Tuning a minibinder against a bacterial macroglobulin domain protein

The target comes from a macroglobulin domain-containing protein of unclassified Candidatus Rokubacteria: MAALVGVLLLAGTAGAQNFAAVGWEKFFALDWEAAAHRGRPVVRGHVVNEYGAPATRIQLLVEGLDGAGAVVATTIAHVWSEVQPGGRAYFEVAAPGQAGTYRVSVLSWERIEAGGDHQ

The starting design is a 94-residue minibinder: MDEVRATADGWTLTVRVEPTGDPARAHLVARITDPAGRTRFEFHPQIPPEAAPEVLARIAPAARLLIDLIRRNPRRERGPARREVQRLIREAAR

Folding the sequences together gives this model.
């Protein structure tokens, strides 16, 4: 089992994902890929809200990694829409750097109360 | 320290920092509740773990301000409180 950062994973020394679900991984799953859009490299996918409260202002950290695994470039993917529990939101950003490998994580979010705010 | 708790006018701010599965990151939760116990602000930034003591040390004296940015905001807008927490985090990371 590969350790997926934030998507149904964790680095299972035992192959299970549910231990070490601390931090953002207990709230979100990520399902993403490196791809090309009109000839330009992108990182795109979905953030899934697996928690029981709506989330907004989700910022995803997208890191480009070199062959040694060092971060060589970063960018932020912003999800401005409210994502309901069980829902998901699409993101797509220019792939940072000319890296061969990327890593995506959730940098920050807000939990909101339903129905009462300007969202 | 790994928690700040402050109360003003029946409103409560709690800020906790928890480890994550990534040793390069810690999970901060800032929450403000009103006197009825309802959550009016809850912000979840990830921060460098080595910054956590300084972030909490800067948040503690700002607790009244943070509460007021939520309590006294018409329409209960959360942006000002979020931006202030982000500012305190940036200052702690220098």
């Amino acid at each position: 089992m590969a350790a997926l950062v934030g998507v149904l994973l964790l680095a299972g020394t035992a192959g299970a994902q549910n231990f070490a679900a601390v931090g953002w991984e207990k709230f979100f799953a990520l399902d993403w890929e490196a791809a090309a859009h009109r000839g330009r490299p992108v990182v795109r996918g979905h953030v899934v809200n697996e928690y029981g409260a709506p989330a907004t202002r989700i910022q995803l950290l997208v890191e480009g990694l070199d062959g040694a695994g060092a971060v060589v470039a970063t960018t932020i993917a912003h999800v401005w829409s409210e994502v309901q529990p069980g829902g998901r939101a699409y993101f797509e950003v220019a792939a940072p750097g000319q890296a061969g490998t990327y890593r995506v994580s959730v940098l920050s979010w807000e939990r909101i109360e339903a129905g009462g705010d300007h969202q | 320290m790994d928690e700040v708790r402050a109360t003003a006018d029946g409103w409560t701010l709690t800020v906790r920092v928890e480890p994550t599965g990534d040793p390069a990151r810690a999970h901060l939760v800032a929450r403000i509740t009103d006197p009825a116990g309802r959550t009016r602000f809850e912000f979840h930034p990830q921060i460098p773990p080595e910054a956590a003591p300084e972030v909490l040390a800067r948040i503690a004296p700002a607790a009244r301000l943070l509460i007021d940015l939520i309590r006294r905001n018409p329409r209960r807008e959360r942006g000002p409180a979020r931006r202030e927490v982000q500012r305190l985090i940036r200052e702690a990371a220098r």

The site centres on a target strand running from V106 to I112, beside a short helix carrying W24 and F27. The binder lays its fourth strand along that target strand, with E42, H44 and Q46 making backbone hydrogen bonds to target R111, W109 and L107, respectively. Binder H27 rests against target G23, F27 and W109, while R78 and R82, on the binder's second helix, form salt bridges with target E110. All structures and binding outcomes here are computed predictions, not observations.

How does changing F to H at position 41 affect binding? Unfavourably: predicted binding suffers. F41, on the fourth strand, has no steady contact with the target, while histidine hydrogen bonds to target E110. However, binder R78 loses its salt bridges to target E110 and D117, and binder F43 comes off target S108. The new bond seems not to repay those losses, and the starting sequence remains the working design.

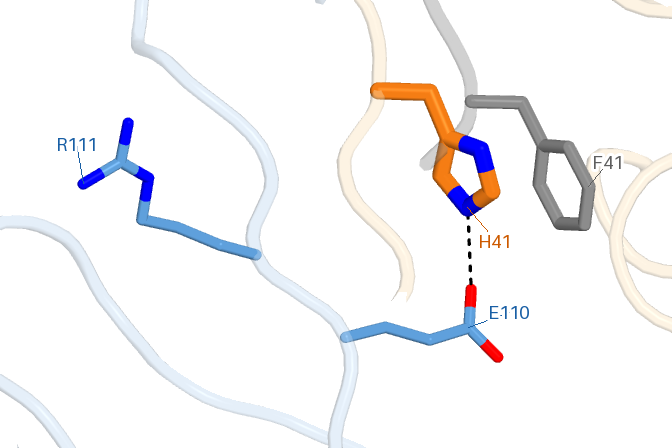
F to H at position 41, with the old side chain in gray, the new one in orange, and target E110 and R111 in blue. In every panel, a dashed line is a polar contact in that particular model; the description keeps to bonds found in a majority of the models.

Is R to K at position 38 likely to improve, impair or maintain binding? It is predicted to maintain it. This loop arginine only grazes target E113, and lysine, keeping the positive charge, settles against target G116 and D117. Binder R78 meanwhile gives up its salt bridge to D117. The change is not kept.

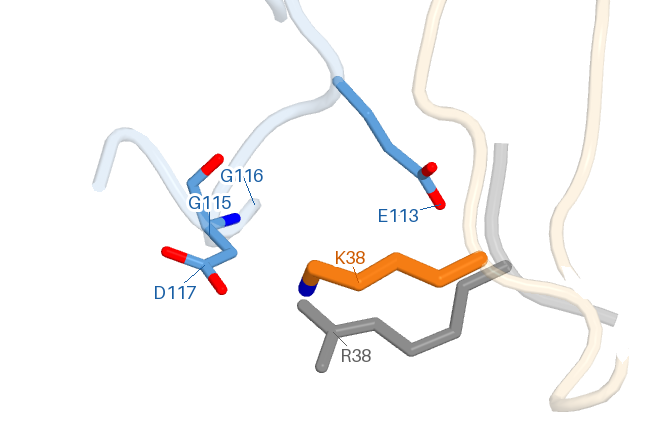
R to K at position 38, with target E113, G115, G116 and D117.

Say we change H to G at position 44 and Q to F at position 46: gain, loss or no real change? A large predicted loss. Besides pairing with the target backbone, H44 lies against target F27 and W109, and Q46 against target W24 and L107. The variant cannot be placed reliably on the target. Glycine may loosen the strand and phenylalanine may crowd its neighbours, but their effects cannot be separated.

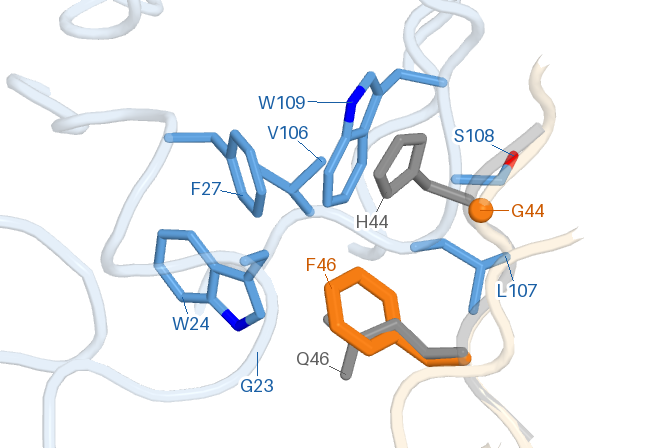
H to G at position 44 and Q to F at position 46, overlaid on the earlier pose, with target W24, F27, L107 and W109.

Does G to N at position 21 compromise binding relative to the working design? No, it is a predicted improvement. The loop glycine hardly reaches target V22, whereas asparagine sits against it and hydrogen bonds to target E25. That added grip plausibly outweighs two drawbacks: binder D22 approaches the similarly charged target E63, and binder R78 loses its bridge to target D117. N21 joins the working design.

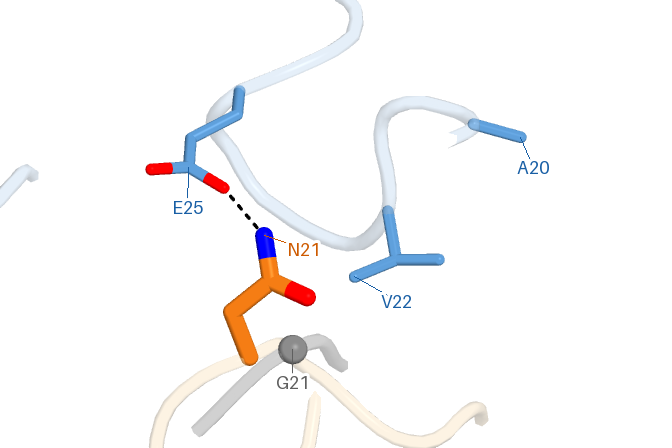
G to N at position 21, with target A20, V22 and E25.

Does R to T at position 38, together with R to I at position 40, reduce binding? Yes, predicted binding falls sharply. Position 38 merely trades a glancing contact with target G116 for one with E113, and position 40 has no steady partner before or after, so the direct contacts explain little. Elsewhere, binder R78 loses its bridge to target E110. Removing two positive charges near an acidic stretch of the target may also hurt.

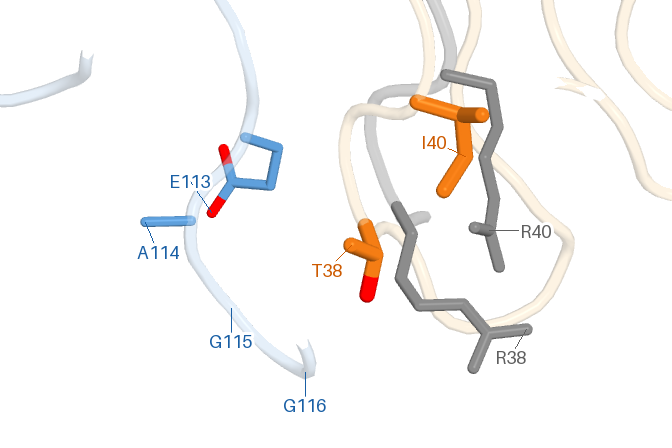
R to T at position 38 and R to I at position 40, with target E113 through G116.

What is the effect of F to H at position 41 with N21 now in place? It is strongly unfavourable for predicted binding. Histidine again gives this position a hydrogen bond to target E110, and new contacts appear nearby, including backbone pairing between binder R40 and target E113. Yet binder H44 leaves target F27, and binder R78 again loses E110. The repeat suggests that histidine competes with R78 for that glutamate.

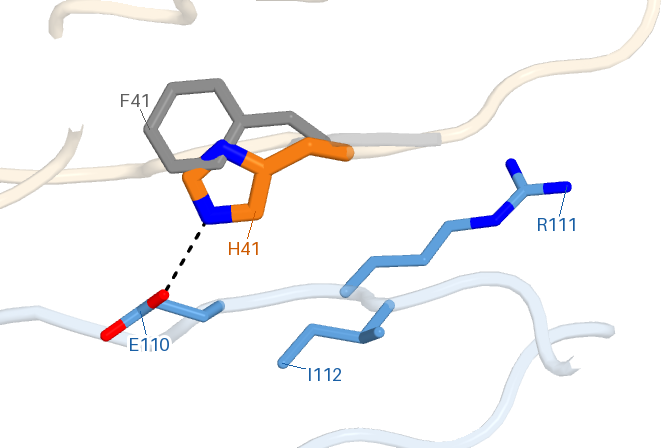
F to H at position 41, with the old binder overlaid on the new pose beside target E110, R111 and I112.

Would H to Y at position 27 plus E to D at position 42 improve, impair or maintain binding? The pair is expected to impair it severely. On the third strand, tyrosine keeps histidine's contacts with target G23 and W109, swaps F27 for W24, and hydrogen bonds to the backbone of target V106. Aspartate retains glutamate's backbone pairing, packing and salt bridge with target R111. The contacts offer no clear cause, though either the larger ring or the shorter acid could strain the fit.

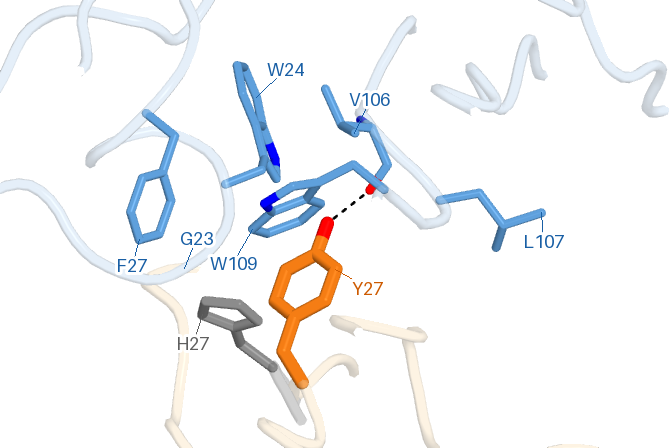
H to Y at position 27, with target G23, W24, F27, V106 and W109.

Suppose we change F to I at position 43: is that a gain, a loss or neither? A loss, by the prediction. Both side chains lie against target E110, but the binder shifts, breaking the salt bridge from its E18 to target K26 and pulling its N21 off target V22. A flat ring may seat this strand better than branched isoleucine does.

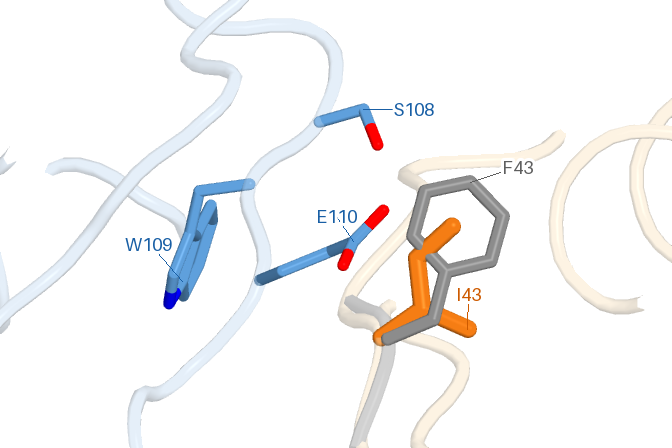
F to I at position 43, with the old binder overlaid on the new pose beside target S108, W109 and E110.

Does E to T at position 42 compromise binding? Yes, modelled binding is badly compromised. Glutamate holds target R111 through its backbone, its packing and its charge, and with threonine no dependable bound arrangement emerges. Threonine generally suits strands and can still make backbone hydrogen bonds, so the missing reach and negative charge are the likelier problem.

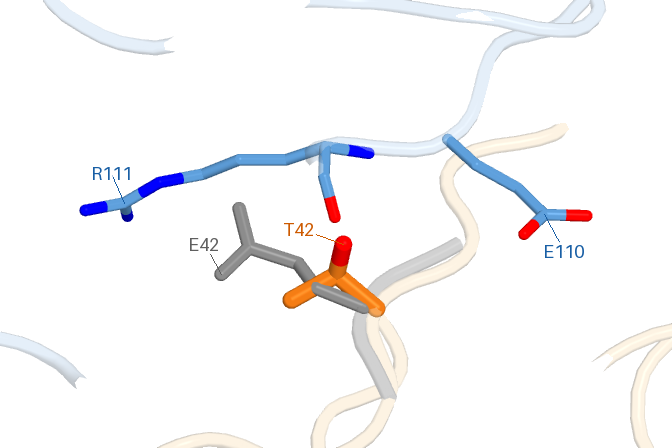
E to T at position 42, overlaid on the earlier pose, with target E110 and R111.

Does E to A at position 42, combined with P to G at position 45, reduce binding? Yes, the predicted reduction is large. Alanine keeps the backbone pairing with target R111 but loses the packing and salt bridge. Glycine, like proline, only skims target L107 and S108. The binder also shifts, losing its links to target K26 and E25. The missing glutamate is a reasonable suspect, though a more flexible strand could contribute.

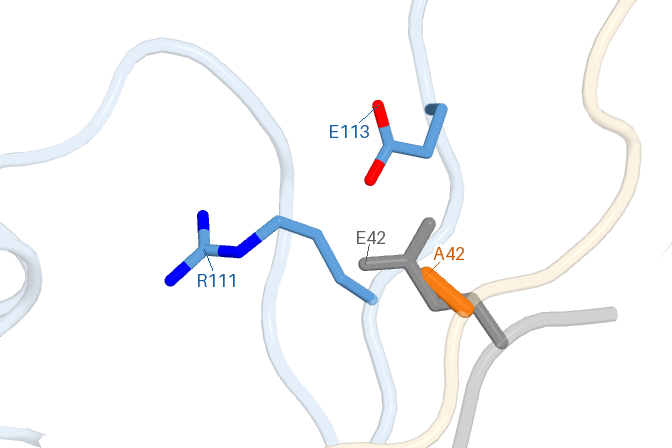
E to A at position 42, with target R111 and E113.

What does R to F at position 82 do to binding? The computed effect is very unfavourable. This helix arginine touches target R57 and E110 and forms a salt bridge with the latter. Phenylalanine keeps only the R57 contact, while binder F43 and H44 come away from target E110 and F27, respectively. The salt bridge appears to be worth more than relief from the positive charge of R57.

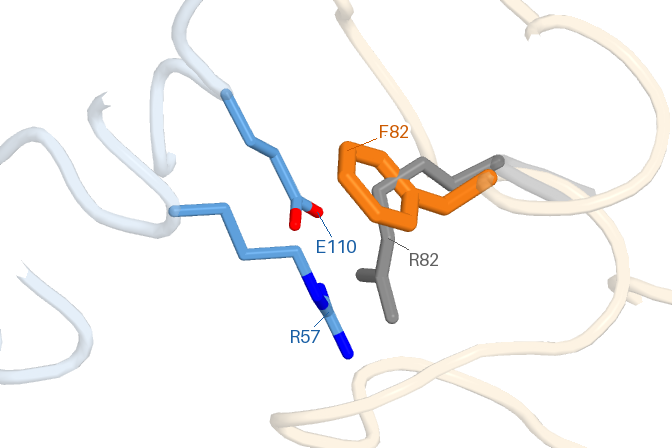
R to F at position 82, with target R57 and E110.

Should we expect E to P at position 42 to improve, impair or maintain binding? It is predicted to impair it greatly, leaving no convincing placement on the target. Proline lacks both the charge that attracts target R111 and the backbone NH used in strand pairing, so it probably undermines both of glutamate's roles.

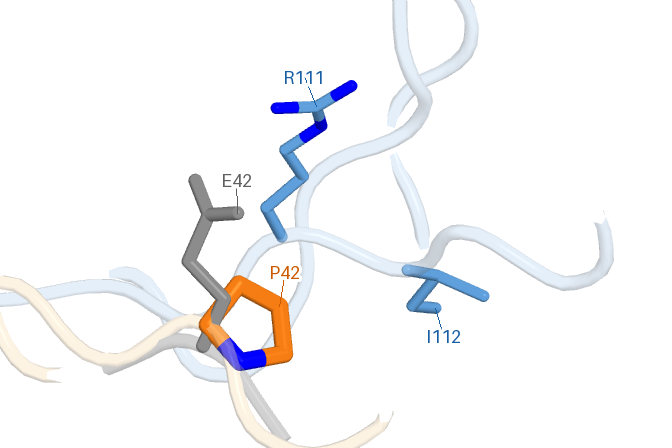
E to P at position 42, overlaid on the earlier pose, with target R111 and I112.

Say we change E to L at position 18 and F to Y at position 43: gain, loss or no real change? A predicted gain. On the second strand, position 18 exchanges a salt bridge with target K26 for hydrophobic contact with target V22. Tyrosine rests on target E110 just as phenylalanine does.

The loop after position 18 finds new partners too. Binder P19 and nearby H27 hydrogen bond to the backbone of target V22, while binder N21 leaves target V22 and E25 for the backbone of target N18. Leucine may help draw this target loop into place. Both changes enter the working design.

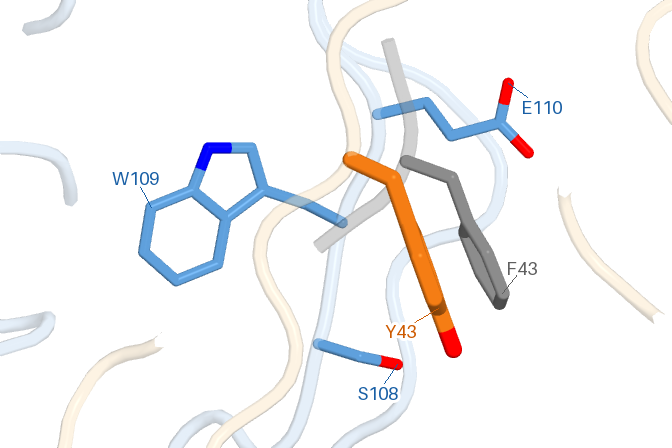
F to Y at position 43, with target S108, W109 and E110.

Does changing Y back to F at position 43 compromise binding? No, predicted binding roughly matches the working design. Phenylalanine keeps the contact with target E110 and adds S108, while binder N21 loses its bond to target N18. The hydroxyl seems dispensable, which points to L18 as the source of the previous gain. The working design keeps Y43.

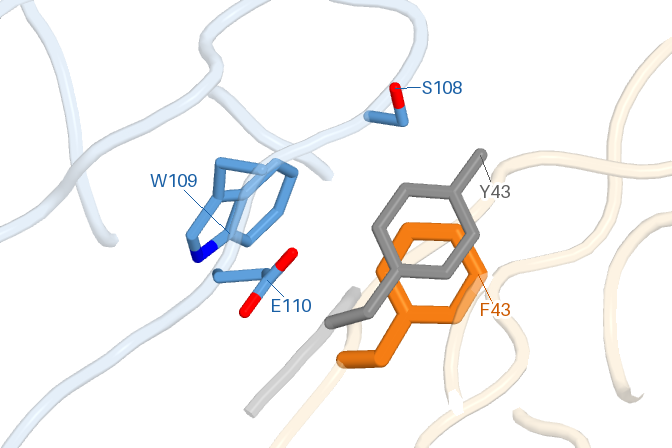
Y to F at position 43, with target S108, W109 and E110.

Does N to Q at position 21, along with E to A at position 42, reduce binding? Yes, computed binding drops steeply. In the working design, N21 bonds to the backbone of target N18 and E42 grips target R111, but the variant's position is too uncertain to assign contacts. The result fits the other trials that remove E42, although the longer glutamine may share the blame.

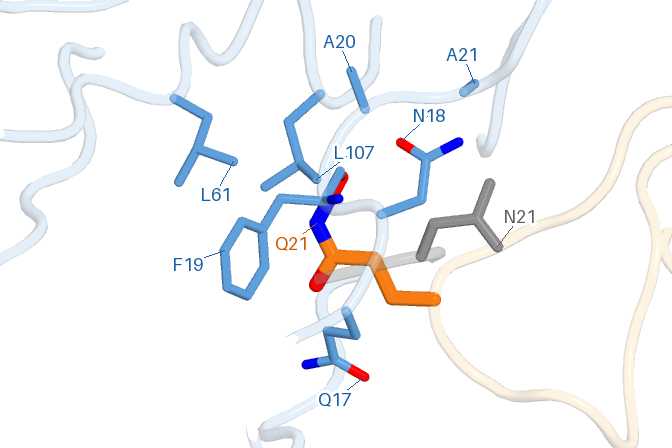
N to Q at position 21, with target Q17 through A21, L61 and L107.

How does P to A at position 45 affect binding? Favourably: predicted binding improves. Both residues only brush target L107 and S108, so the benefit is probably indirect. Alanine restores a backbone NH and may let the strand relax without becoming as flexible as glycine would make it. As the pose shifts, binder T20, H27 and H44 gain contact with target V22, G23 and F27, respectively. Binder N21 and H27 lose their hydrogen bonds to the target backbone, and Y43 leaves target E110. A45 is kept.

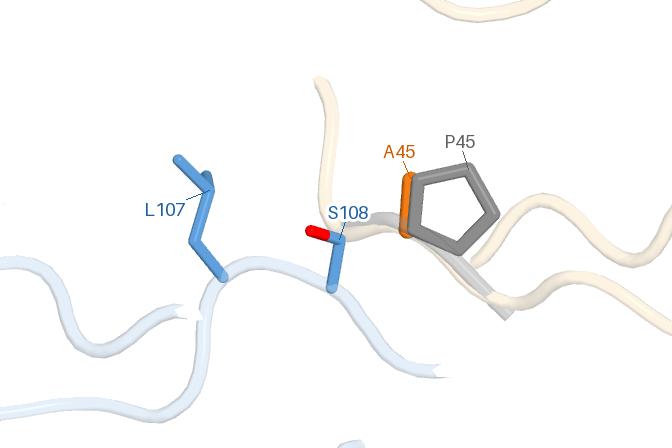
P to A at position 45, with the old binder overlaid on the new pose beside target L107 and S108.

The best design carries E to L at position 18, G to N at position 21, F to Y at position 43 and P to A at position 45. It is predicted to bind far better than the start, with a confidently modelled interface.

Its sequence is: MDEVRATADGWTLTVRVLPTNDPARAHLVARITDPAGRTRFEYHAQIPPEAAPEVLARIAPAARLLIDLIRRNPRRERGPARREVQRLIREAAR

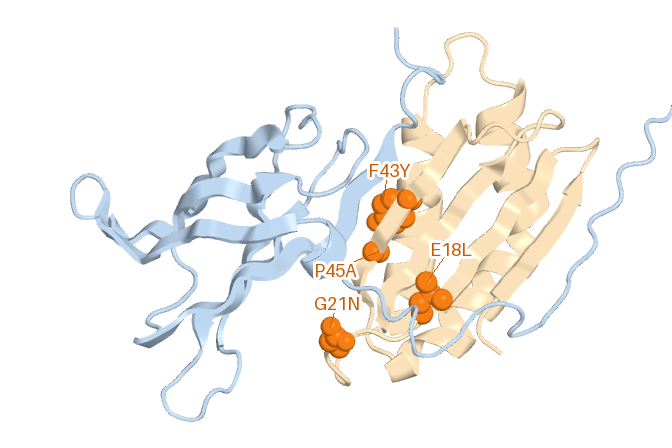
The whole final complex, with the target in pale blue, the binder in pale orange and the side chains that differ from the start as orange spheres.

For this target, the predictions favour a binder strand paired with target L107, W109 and R111. Binder position 42 wants glutamate, whose length and charge suit R111: every variant that replaces it fares far worse. H44 and Q46, helped by binder H27, cover the hydrophobic patch formed by target W24, F27, L107 and W109. Between the pairing residues, position 43 does best with an aromatic ring, either F or Y, and position 45 prefers alanine to proline.

Around that strand, the predictions favour leucine at position 18 against target V22, and arginines at 78 and 82 beside target E110. Asparagine at 21 helps when introduced, though it has no steady contact in the final complex. They argue against histidine at 41, isoleucine at 43 and phenylalanine at 82, and against the paired changes that remove R38 and R40 or H44 and Q46. Above all, they favour preserving the salt bridges to target E110 and R111, even when giving one up would bring a new hydrogen bond.